Improving a nanobody against large ribosomal subunit protein mL53

The target was large ribosomal subunit protein mL53 from Aspidochirotida, possibly a single domain of it: MAKRAFEQVSLQFVKQIRLQFCPWEKSAKETRSFFSIIATNKVRETNPNCKFKTEVKHDGSTPQVLIEFDDGKKLLFKSEHLMCKEMVQKFTAIQQQKVAGAVNGGP

The starting binder was a nanobody, numbered sequentially along its chain: EVQLVESGGGLVEAGGSLRLSCVASGLTLRSTENAWFRQVPGQEREFVSHISAGPGKTYYADSVKGRFTISRDNAKNAMYLQMNELKPDDTAVYYCAAVRIGYDSSGPLKLNYFWGQGTQVTVSS

Co-folded model of the target and the binder:
């Protein structure tokens, strides 16, 4: 089940994905895992124009992934409360809504 | 093979100064996140200071801020910790550390951690 969900990840309509994490803090593990899934070559090929940025922190700040869509809307994950699987599911649902809107959103 | 080798530890009186050095081989320090940690026996390693890859932003634990300065010499592939106004509470084994954060063409984020052997700092009152 989880493996097929990863195979469905698409970055269509995604402008930028930014990861903030502290490499010396263990709490960033789920956030790093989510970022790694969406940064695979297979997923990147769904939108080569999507930019990936990483900011390394050491101040103990909560790990974060900020996703900006082409329409300017943003999705923020604070992963200390979320599992990687939950982040994938939420991202995919929002991305699919934008796909549906583009197909059905004619005049 | 990656090696990080600390030096410069020793015995010093309270209020004194020491400069720790960490020389790297098999790894380019300016391309990694670099840090100093310290450890008292029976306790977990404590973060002391961080110097980031590239431009070299610096960060310090509150307990050492204003007294310690981290720096990097790219030509020597070395990192330093200048320790001033030393206190008995600074007594510990000091470790240099580096993490290489990789983004290969396959996409996954990789973290490779490297640690030195440690150098003893003893501050007498």
């Amino acid at each position: 089940m989880a493996k097929r969900a990863f195979e469905q990840v698409s970055l269509q309509f995604v402008k930028q994905i930014r990861l903030q994490f502290c490499p010396w803090e263990k709490s960033a593990k789920e956030t790093r895992s989510f970022f790694s899934i969406i940064a695979t070559n297979k997923v990147r090929e769904t939108n080569p124009n999507c930019k990936f940025k990483t900011e390394v922190k050491h101040d103990g700040s909560t790990p974060q992934v900020l996703i900006e869509f082409d329409d300017g809307k943003k999705l923020l994950f604070k992963s200390e409360h979320l599992m990687c699987k939950e982040m994938v599911q939420k991202f995919t649902a929002i991305q699919q809504q934008k796909v549906a809107g583009a197909v059905n959103g004619g005049p | 093979e990656v090696q990080l080798v600390e030096s410069g530890g020793g015995l010093v009186e309270a209020g004194g100064s020491l400069r720790l050095s960490c020389v790297a081989s098999g790894l380019t320090l300016r391309s990694t996140e670099n840090a100093w940690f310290r450890q008292v026996p029976g306790q977990e390693r404590e973060f002391v200071s961080h110097i980031s890859a590239g431009p070299g932003k610096t960060y310090y634990a509150d307990s050492v801020k204003g007294r310690f300065t981290i720096s990097r010499d790219n030509a020597k592939n070395a990192m330093y910790l200048q320790m001033n106004e030393l206190k008995p509470d600074d007594t510990a084994v000091y470790y240099c550390a580096a993490v290489r954060i990789g983004y290969d063409s396959s996409g996954p984020l990789k973290l490779n951690y490297f640690w030195g052997q440690g150098t003893q700092v003893t501050v007498s009152s």

Nothing here was measured, and every structure and outcome is a computed prediction.

The first step made two changes, E33W in CDR1 and Y103T in CDR3, and predicted affinity was lower. The binder's E33 had rested against target V56, while Y103 had hydrogen bonded to target T54, both on strands. The variant could not be placed reliably on the target. Tryptophan may have been too bulky or threonine too short, but the two effects could not be separated.

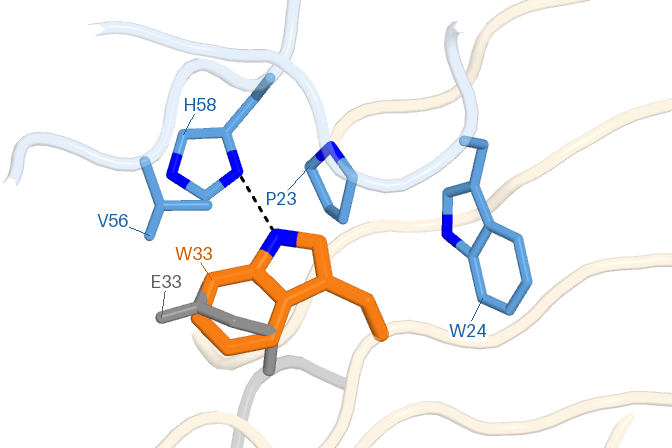
E33W is shown with the old side chain in gray, the new one in orange and target P23, W24, V56 and H58 in blue. The close-ups each come from a single predicted structure, whose polar contacts are dashed; the text goes by what most predictions agree on, which may be fewer bonds.

With E33L alone, predicted binding was weaker than for the running best, still the starting design. Leucine might seem a natural partner for target V56, yet the model settled on no dependable binding mode. Glutamate can pack through its carbon atoms while keeping its charged tip in water, and this site may have suited that combination.

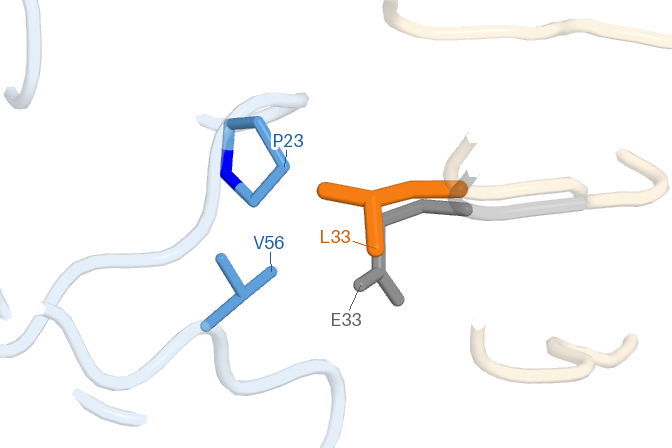
E33L is shown beside target P23 and V56.

The CDR3 change I101T was disfavored by the calculation. Isoleucine had packed against the ring of target F21, and with threonine the binder's position became uncertain. Threonine keeps the branched shape but is smaller and carries a hydroxyl, so it probably covered this nonpolar surface less well.

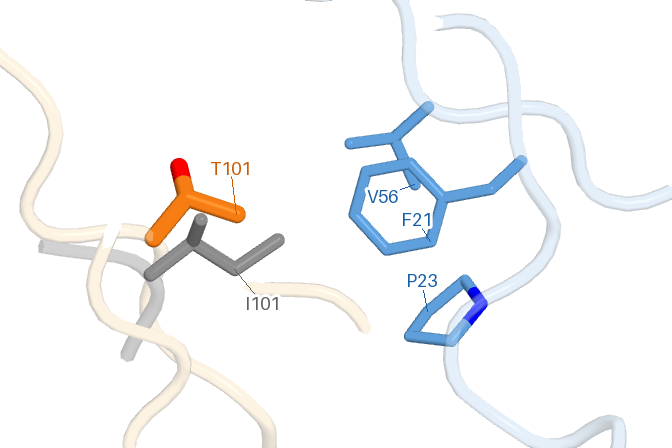
I101T is shown with target F21, P23 and V56.

Next came E33I in CDR1, which lowered predicted affinity. Glutamate's contact with target V56 gave way to a complex too uncertain to interpret. Together with leucine, this suggested that a nearby hydrophobic residue was not reason enough to make position 33 hydrophobic.

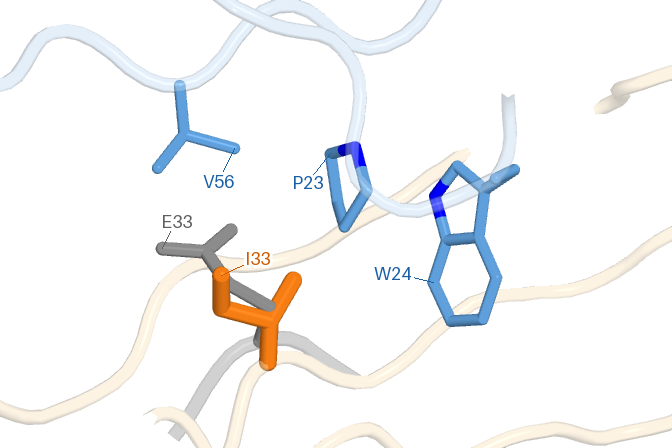
E33I is shown near target P23, W24 and V56.

G107S, in CDR3, left predicted binding about the same. Glycine had only brushed target A39, T40, N41 and R44, and serine made no consistent contact. The backbones of binder S105 and S106 lost hydrogen bonds to target N41, apparently at little net cost, as can happen when water can take their place.

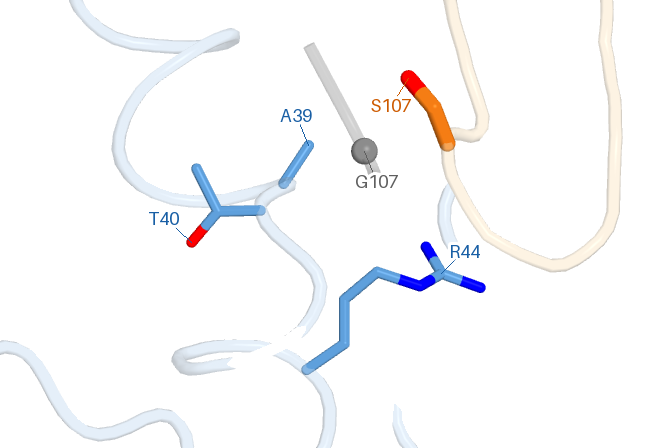
G107S is shown with target A39, T40 and R44.

The calculation was indifferent to S105D, in the same loop. Serine's backbone had hydrogen bonded to target N41, whereas aspartate only grazed N41 and R44, and binder S106 also lost a bond to N41. Placing a negative charge near an arginine did not produce a salt bridge.

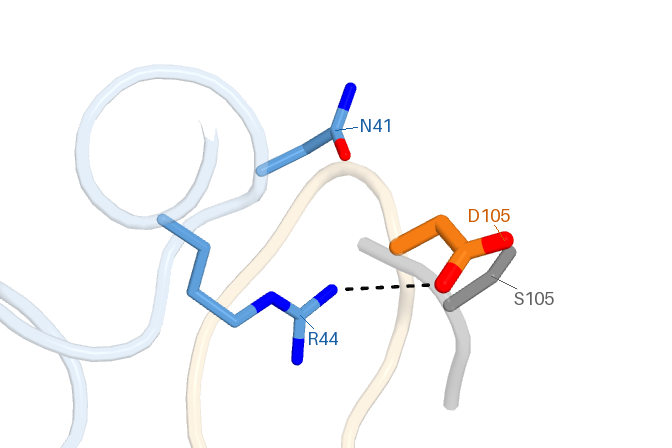
S105D is shown beside target N41 and R44.

Predicted binding was far weaker after V99W in CDR3. Valine had fitted against target P23 and W24, a loop patch also contacted by binder Y113. No credible complex emerged with tryptophan. The likely reason was crowding, since a large, rigid ring needs much more room than valine.

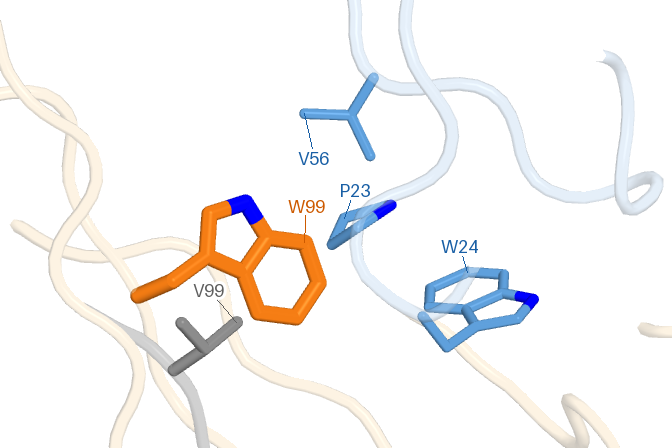
V99W is shown against target P23, W24 and V56.

The following step paired L109V with Y113E, both in CDR3, and gave lower predicted affinity. L109 had packed on target R32 and hydrogen bonded through its backbone to S36, both in a helix. Y113 had covered target P23 and W24 and bonded to the P23 backbone. The variant's placement was unreliable. Both changes removed nonpolar surface, and either could have been responsible.

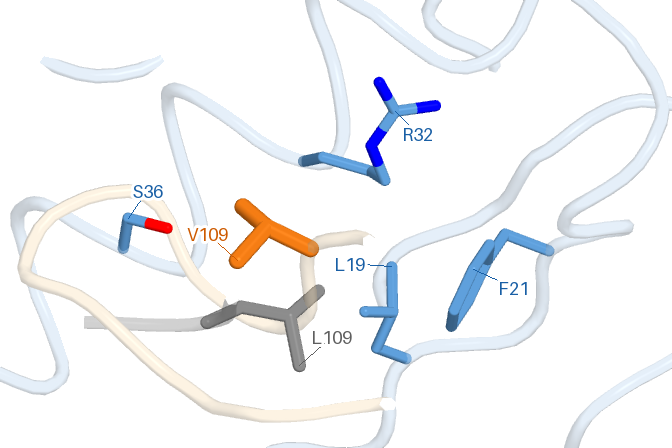
L109V, with the variant laid onto the earlier design's pose, is shown near target L19, F21, R32 and S36.

H50Q in CDR2 made little difference to predicted affinity. Histidine had packed on target H58. Glutamine kept that contact, added a hydrogen bond to it and also reached target W24. The amide seemed an adequate substitute for the polar ring, but its extra contacts brought no clear gain, and H50 stayed.

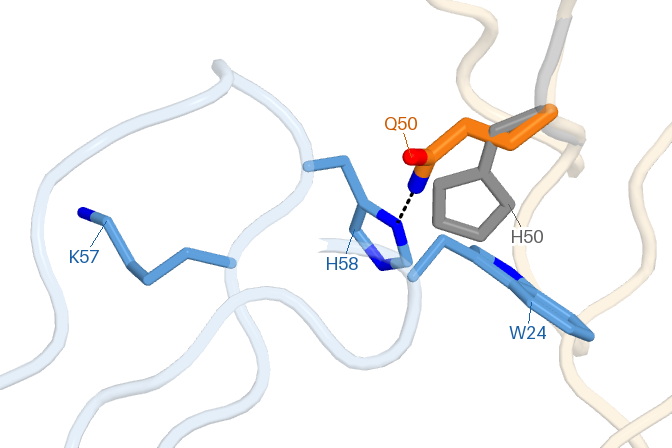
H50Q is shown with target W24, K57 and H58, the old binder laid onto the new pose.

Also in CDR2, Y59R was neither favored nor disfavored. Tyrosine had leaned on target H58. Arginine did so too, while bonding to the H58 backbone, touching target D59 and forming a salt bridge with target E25. Charged groups give up favorable contacts with water when they pair, which may have offset the benefit. The running best remained the starting design.

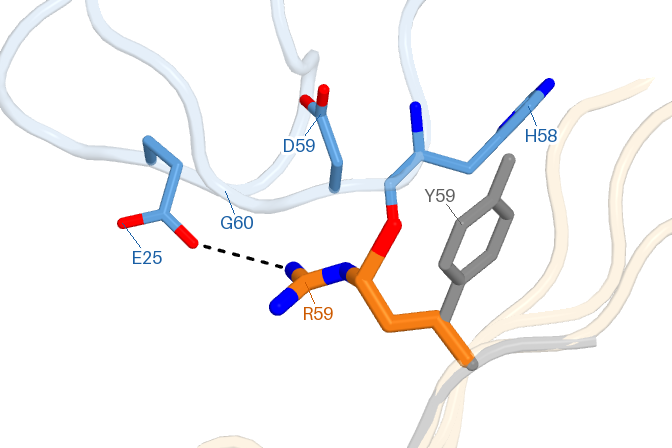
Y59R is shown with target E25, H58, D59 and G60, the old binder laid onto the new pose.

The calculation disfavored L111D in CDR3. Leucine had nestled among target F21, P23 and R32, and the aspartate variant had no well-defined place on the target. Although R32 offered an opposite charge, the site was probably better read as a nonpolar one, formed by two rings and the arginine's carbon chain.

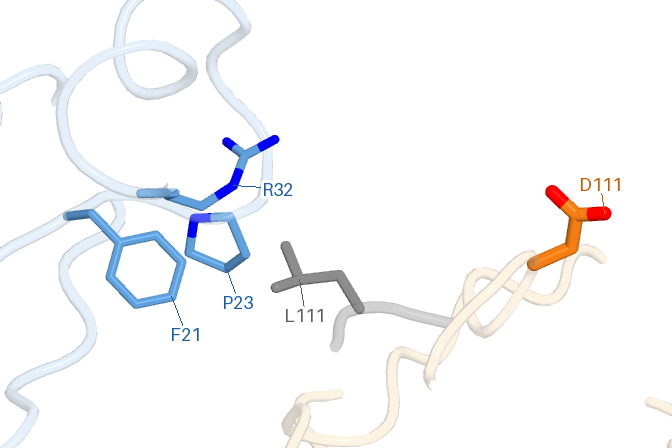
L111D, with the variant laid onto the earlier design's pose, is shown among target F21, P23 and R32.

I101Q in CDR3 weakened predicted binding. Isoleucine's packing on target F21 was replaced by no trustworthy arrangement. Glutamine is longer than threonine, so the two results together pointed to a need for hydrophobic character more than for reach.

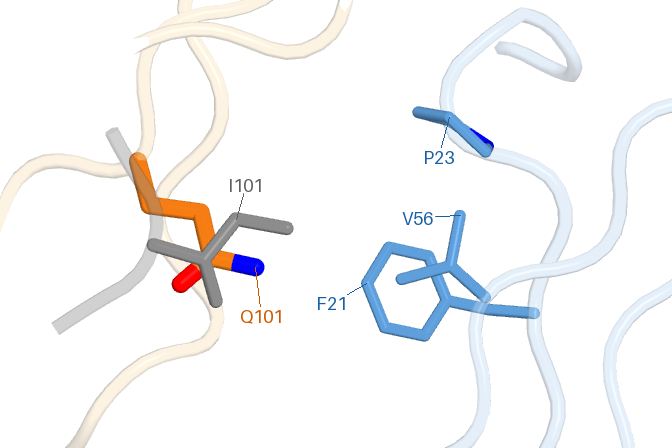
I101Q is shown near target F21, P23 and V56.

For G107D in CDR3, predicted affinity was essentially unchanged. Aspartate did not keep glycine's faint contacts around target A39 and R44. Binder P108 gained packing on A39, while S105 and S106 lost backbone hydrogen bonds to target N41. As with serine, this stretch seemed able to adjust without much consequence.

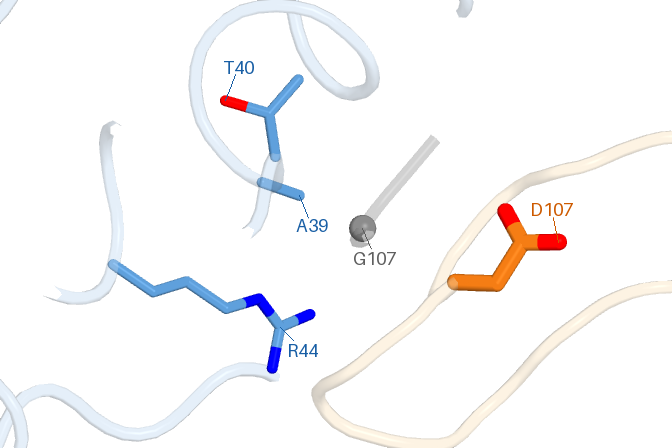
G107D is shown with target A39, T40 and R44.

Combining G107Q and L109F in CDR3 gave stronger predicted binding, and this variant became the running best. Glutamine, much like glycine, made only marginal contact, with target R44. At position 109, leucine's contact with target R32 and its backbone bond to S36 gave way to phenylalanine packing on L19, F35 and S36. The ring plausibly filled a hydrophobic site between strand and helix, although neither change was tested alone.

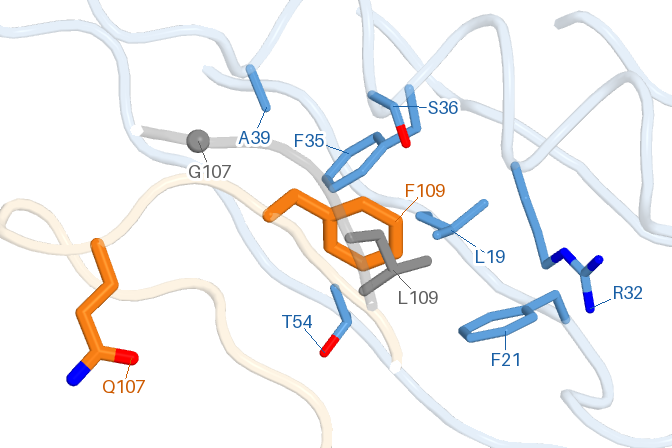
L109F, made together with G107Q, is shown among target L19, F21, R32, F35, S36, A39 and T54.

On this new background, Y113V in CDR3 lowered predicted affinity. Tyrosine had packed on target P23 and W24 and hydrogen bonded to both the P23 backbone and R32. Valine scarcely reached P23 and W24, and binder F109 traded contact with target S36 for A39. Position 113 appeared to need both a broad ring and a hydrogen bonding tip, a combination glutamate had also lacked.

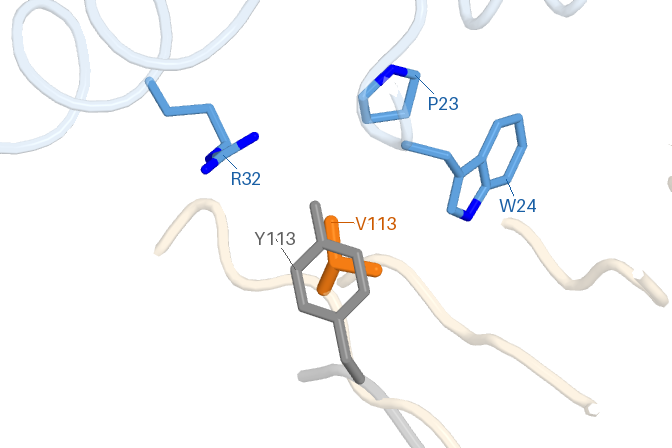
Y113V is shown with target P23, W24 and R32.

E33D in CDR1 together with the reversion F109L in CDR3 was disfavored by the calculation. The shorter acid left target V56 to pack on and hydrogen bond with H58. Leucine touched target F21, R32 and F35 but lost the ring's contacts with L19 and S36. Elsewhere, binder H50 and S52 gained contacts with H58 and I101 with V56, while F47 lost H58. The result fitted a preference for phenylalanine at 109, but E33D may have contributed.

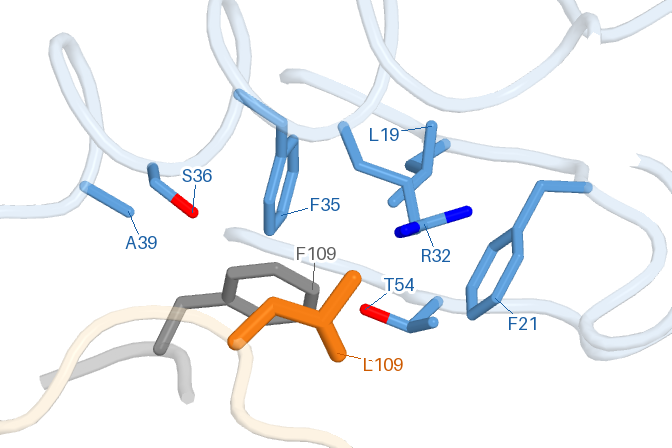
F109L is shown among target L19, F21, R32, F35, S36, A39 and T54.

Predicted affinity was higher with P108N in CDR3, which was carried into the running best. Proline had hardly touched target A39. Asparagine packed on target T40 and hydrogen bonded to the backbone of N41. Binder Q107 also came to rest on N41, though W115 lost contact with target W24. Replacing proline frees the backbone and here added a polar side chain, and either may have helped seat the loop.

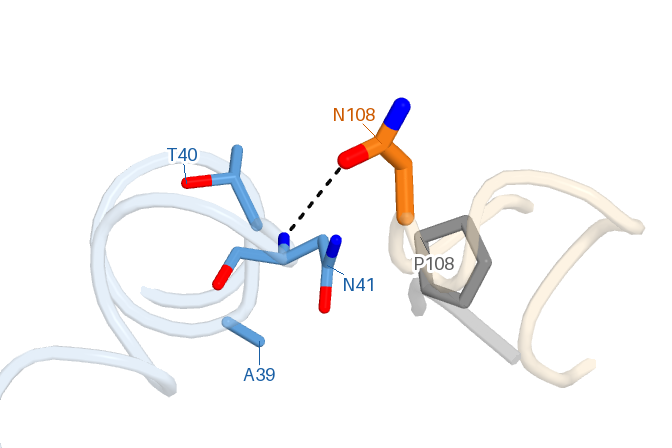
P108N is shown beside target A39, T40 and N41.

A step joining Y59T in CDR2 with I101S in CDR3 made predicted binding much weaker. Tyrosine had packed on target H58, and isoleucine on F21 and P23. With two small polar residues in their place, the model could not position the binder convincingly. This agreed with the earlier polar changes at 101, although shortening position 59 may have added to the loss.

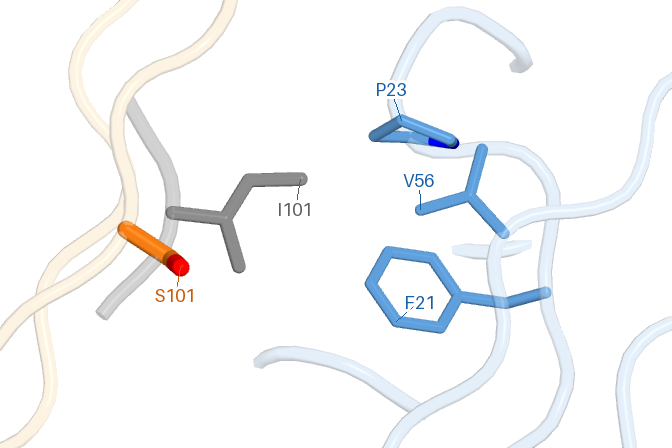
I101S is shown near target F21, P23 and V56.

The calculation favored Y103F in CDR3, making it the running best. By then tyrosine packed on target R44 and no longer bonded to T54. Phenylalanine kept R44 and added target A39 and F52, while binder E33 gained packing on target W24 and Y113 regained its bond to R32. Without a hydroxyl to satisfy, the ring could probably settle further into nonpolar surroundings.

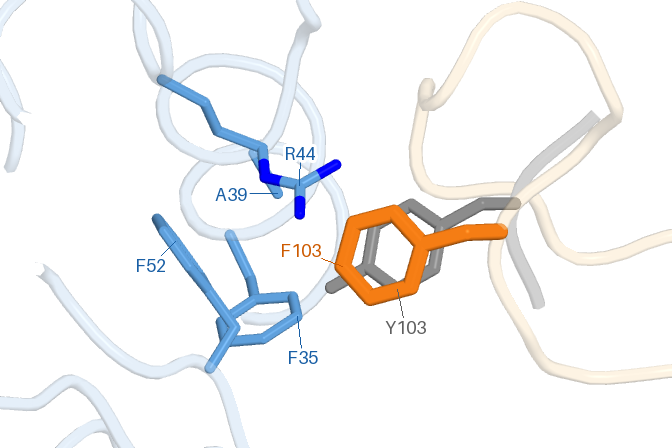
Y103F is shown among target F35, A39, R44 and F52.

This was the best design overall, carrying Y103F, G107Q, P108N and L109F. Its predicted affinity was far higher than at the start, and its modelled interface was of moderate confidence.

Its sequence was: EVQLVESGGGLVEAGGSLRLSCVASGLTLRSTENAWFRQVPGQEREFVSHISAGPGKTYYADSVKGRFTISRDNAKNAMYLQMNELKPDDTAVYYCAAVRIGFDSSQNFKLNYFWGQGTQVTVSS

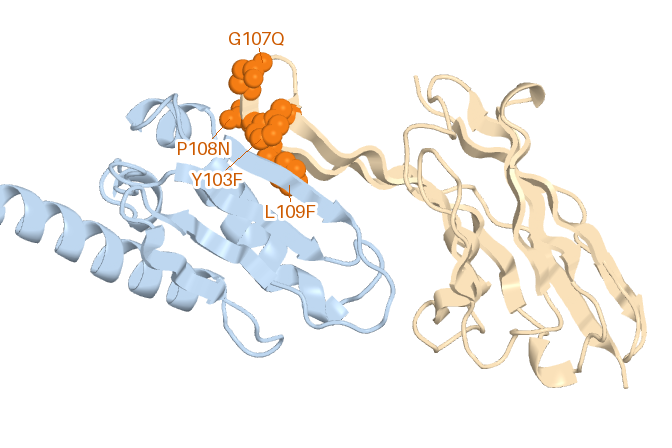
The final complex is shown with the target in pale blue, the binder in pale orange and the side chains that differ from the start as orange spheres.

For this target, the predictions favored a hydrophobic CDR3 with well-placed polar groups. On the target's F21, P23 and W24 patch, they favored a compact valine at binder position 99, aliphatic side chains at 101 and 111, and tyrosine at 113. They favored phenylalanine at 103 against target A39, R44 and F52, and probably at 109 against L19 and F35, with asparagine at 108 bonding to the N41 backbone. Glutamate at 33 outperformed every variant that replaced it, while positions 50, 59, 105 and 107 tolerated some polar substitutions. The changes to avoid, by these predictions, were bulk at 99, polar or charged residues at 101 and 111, loss of the ring at 113, and hydrophobic replacements at 33.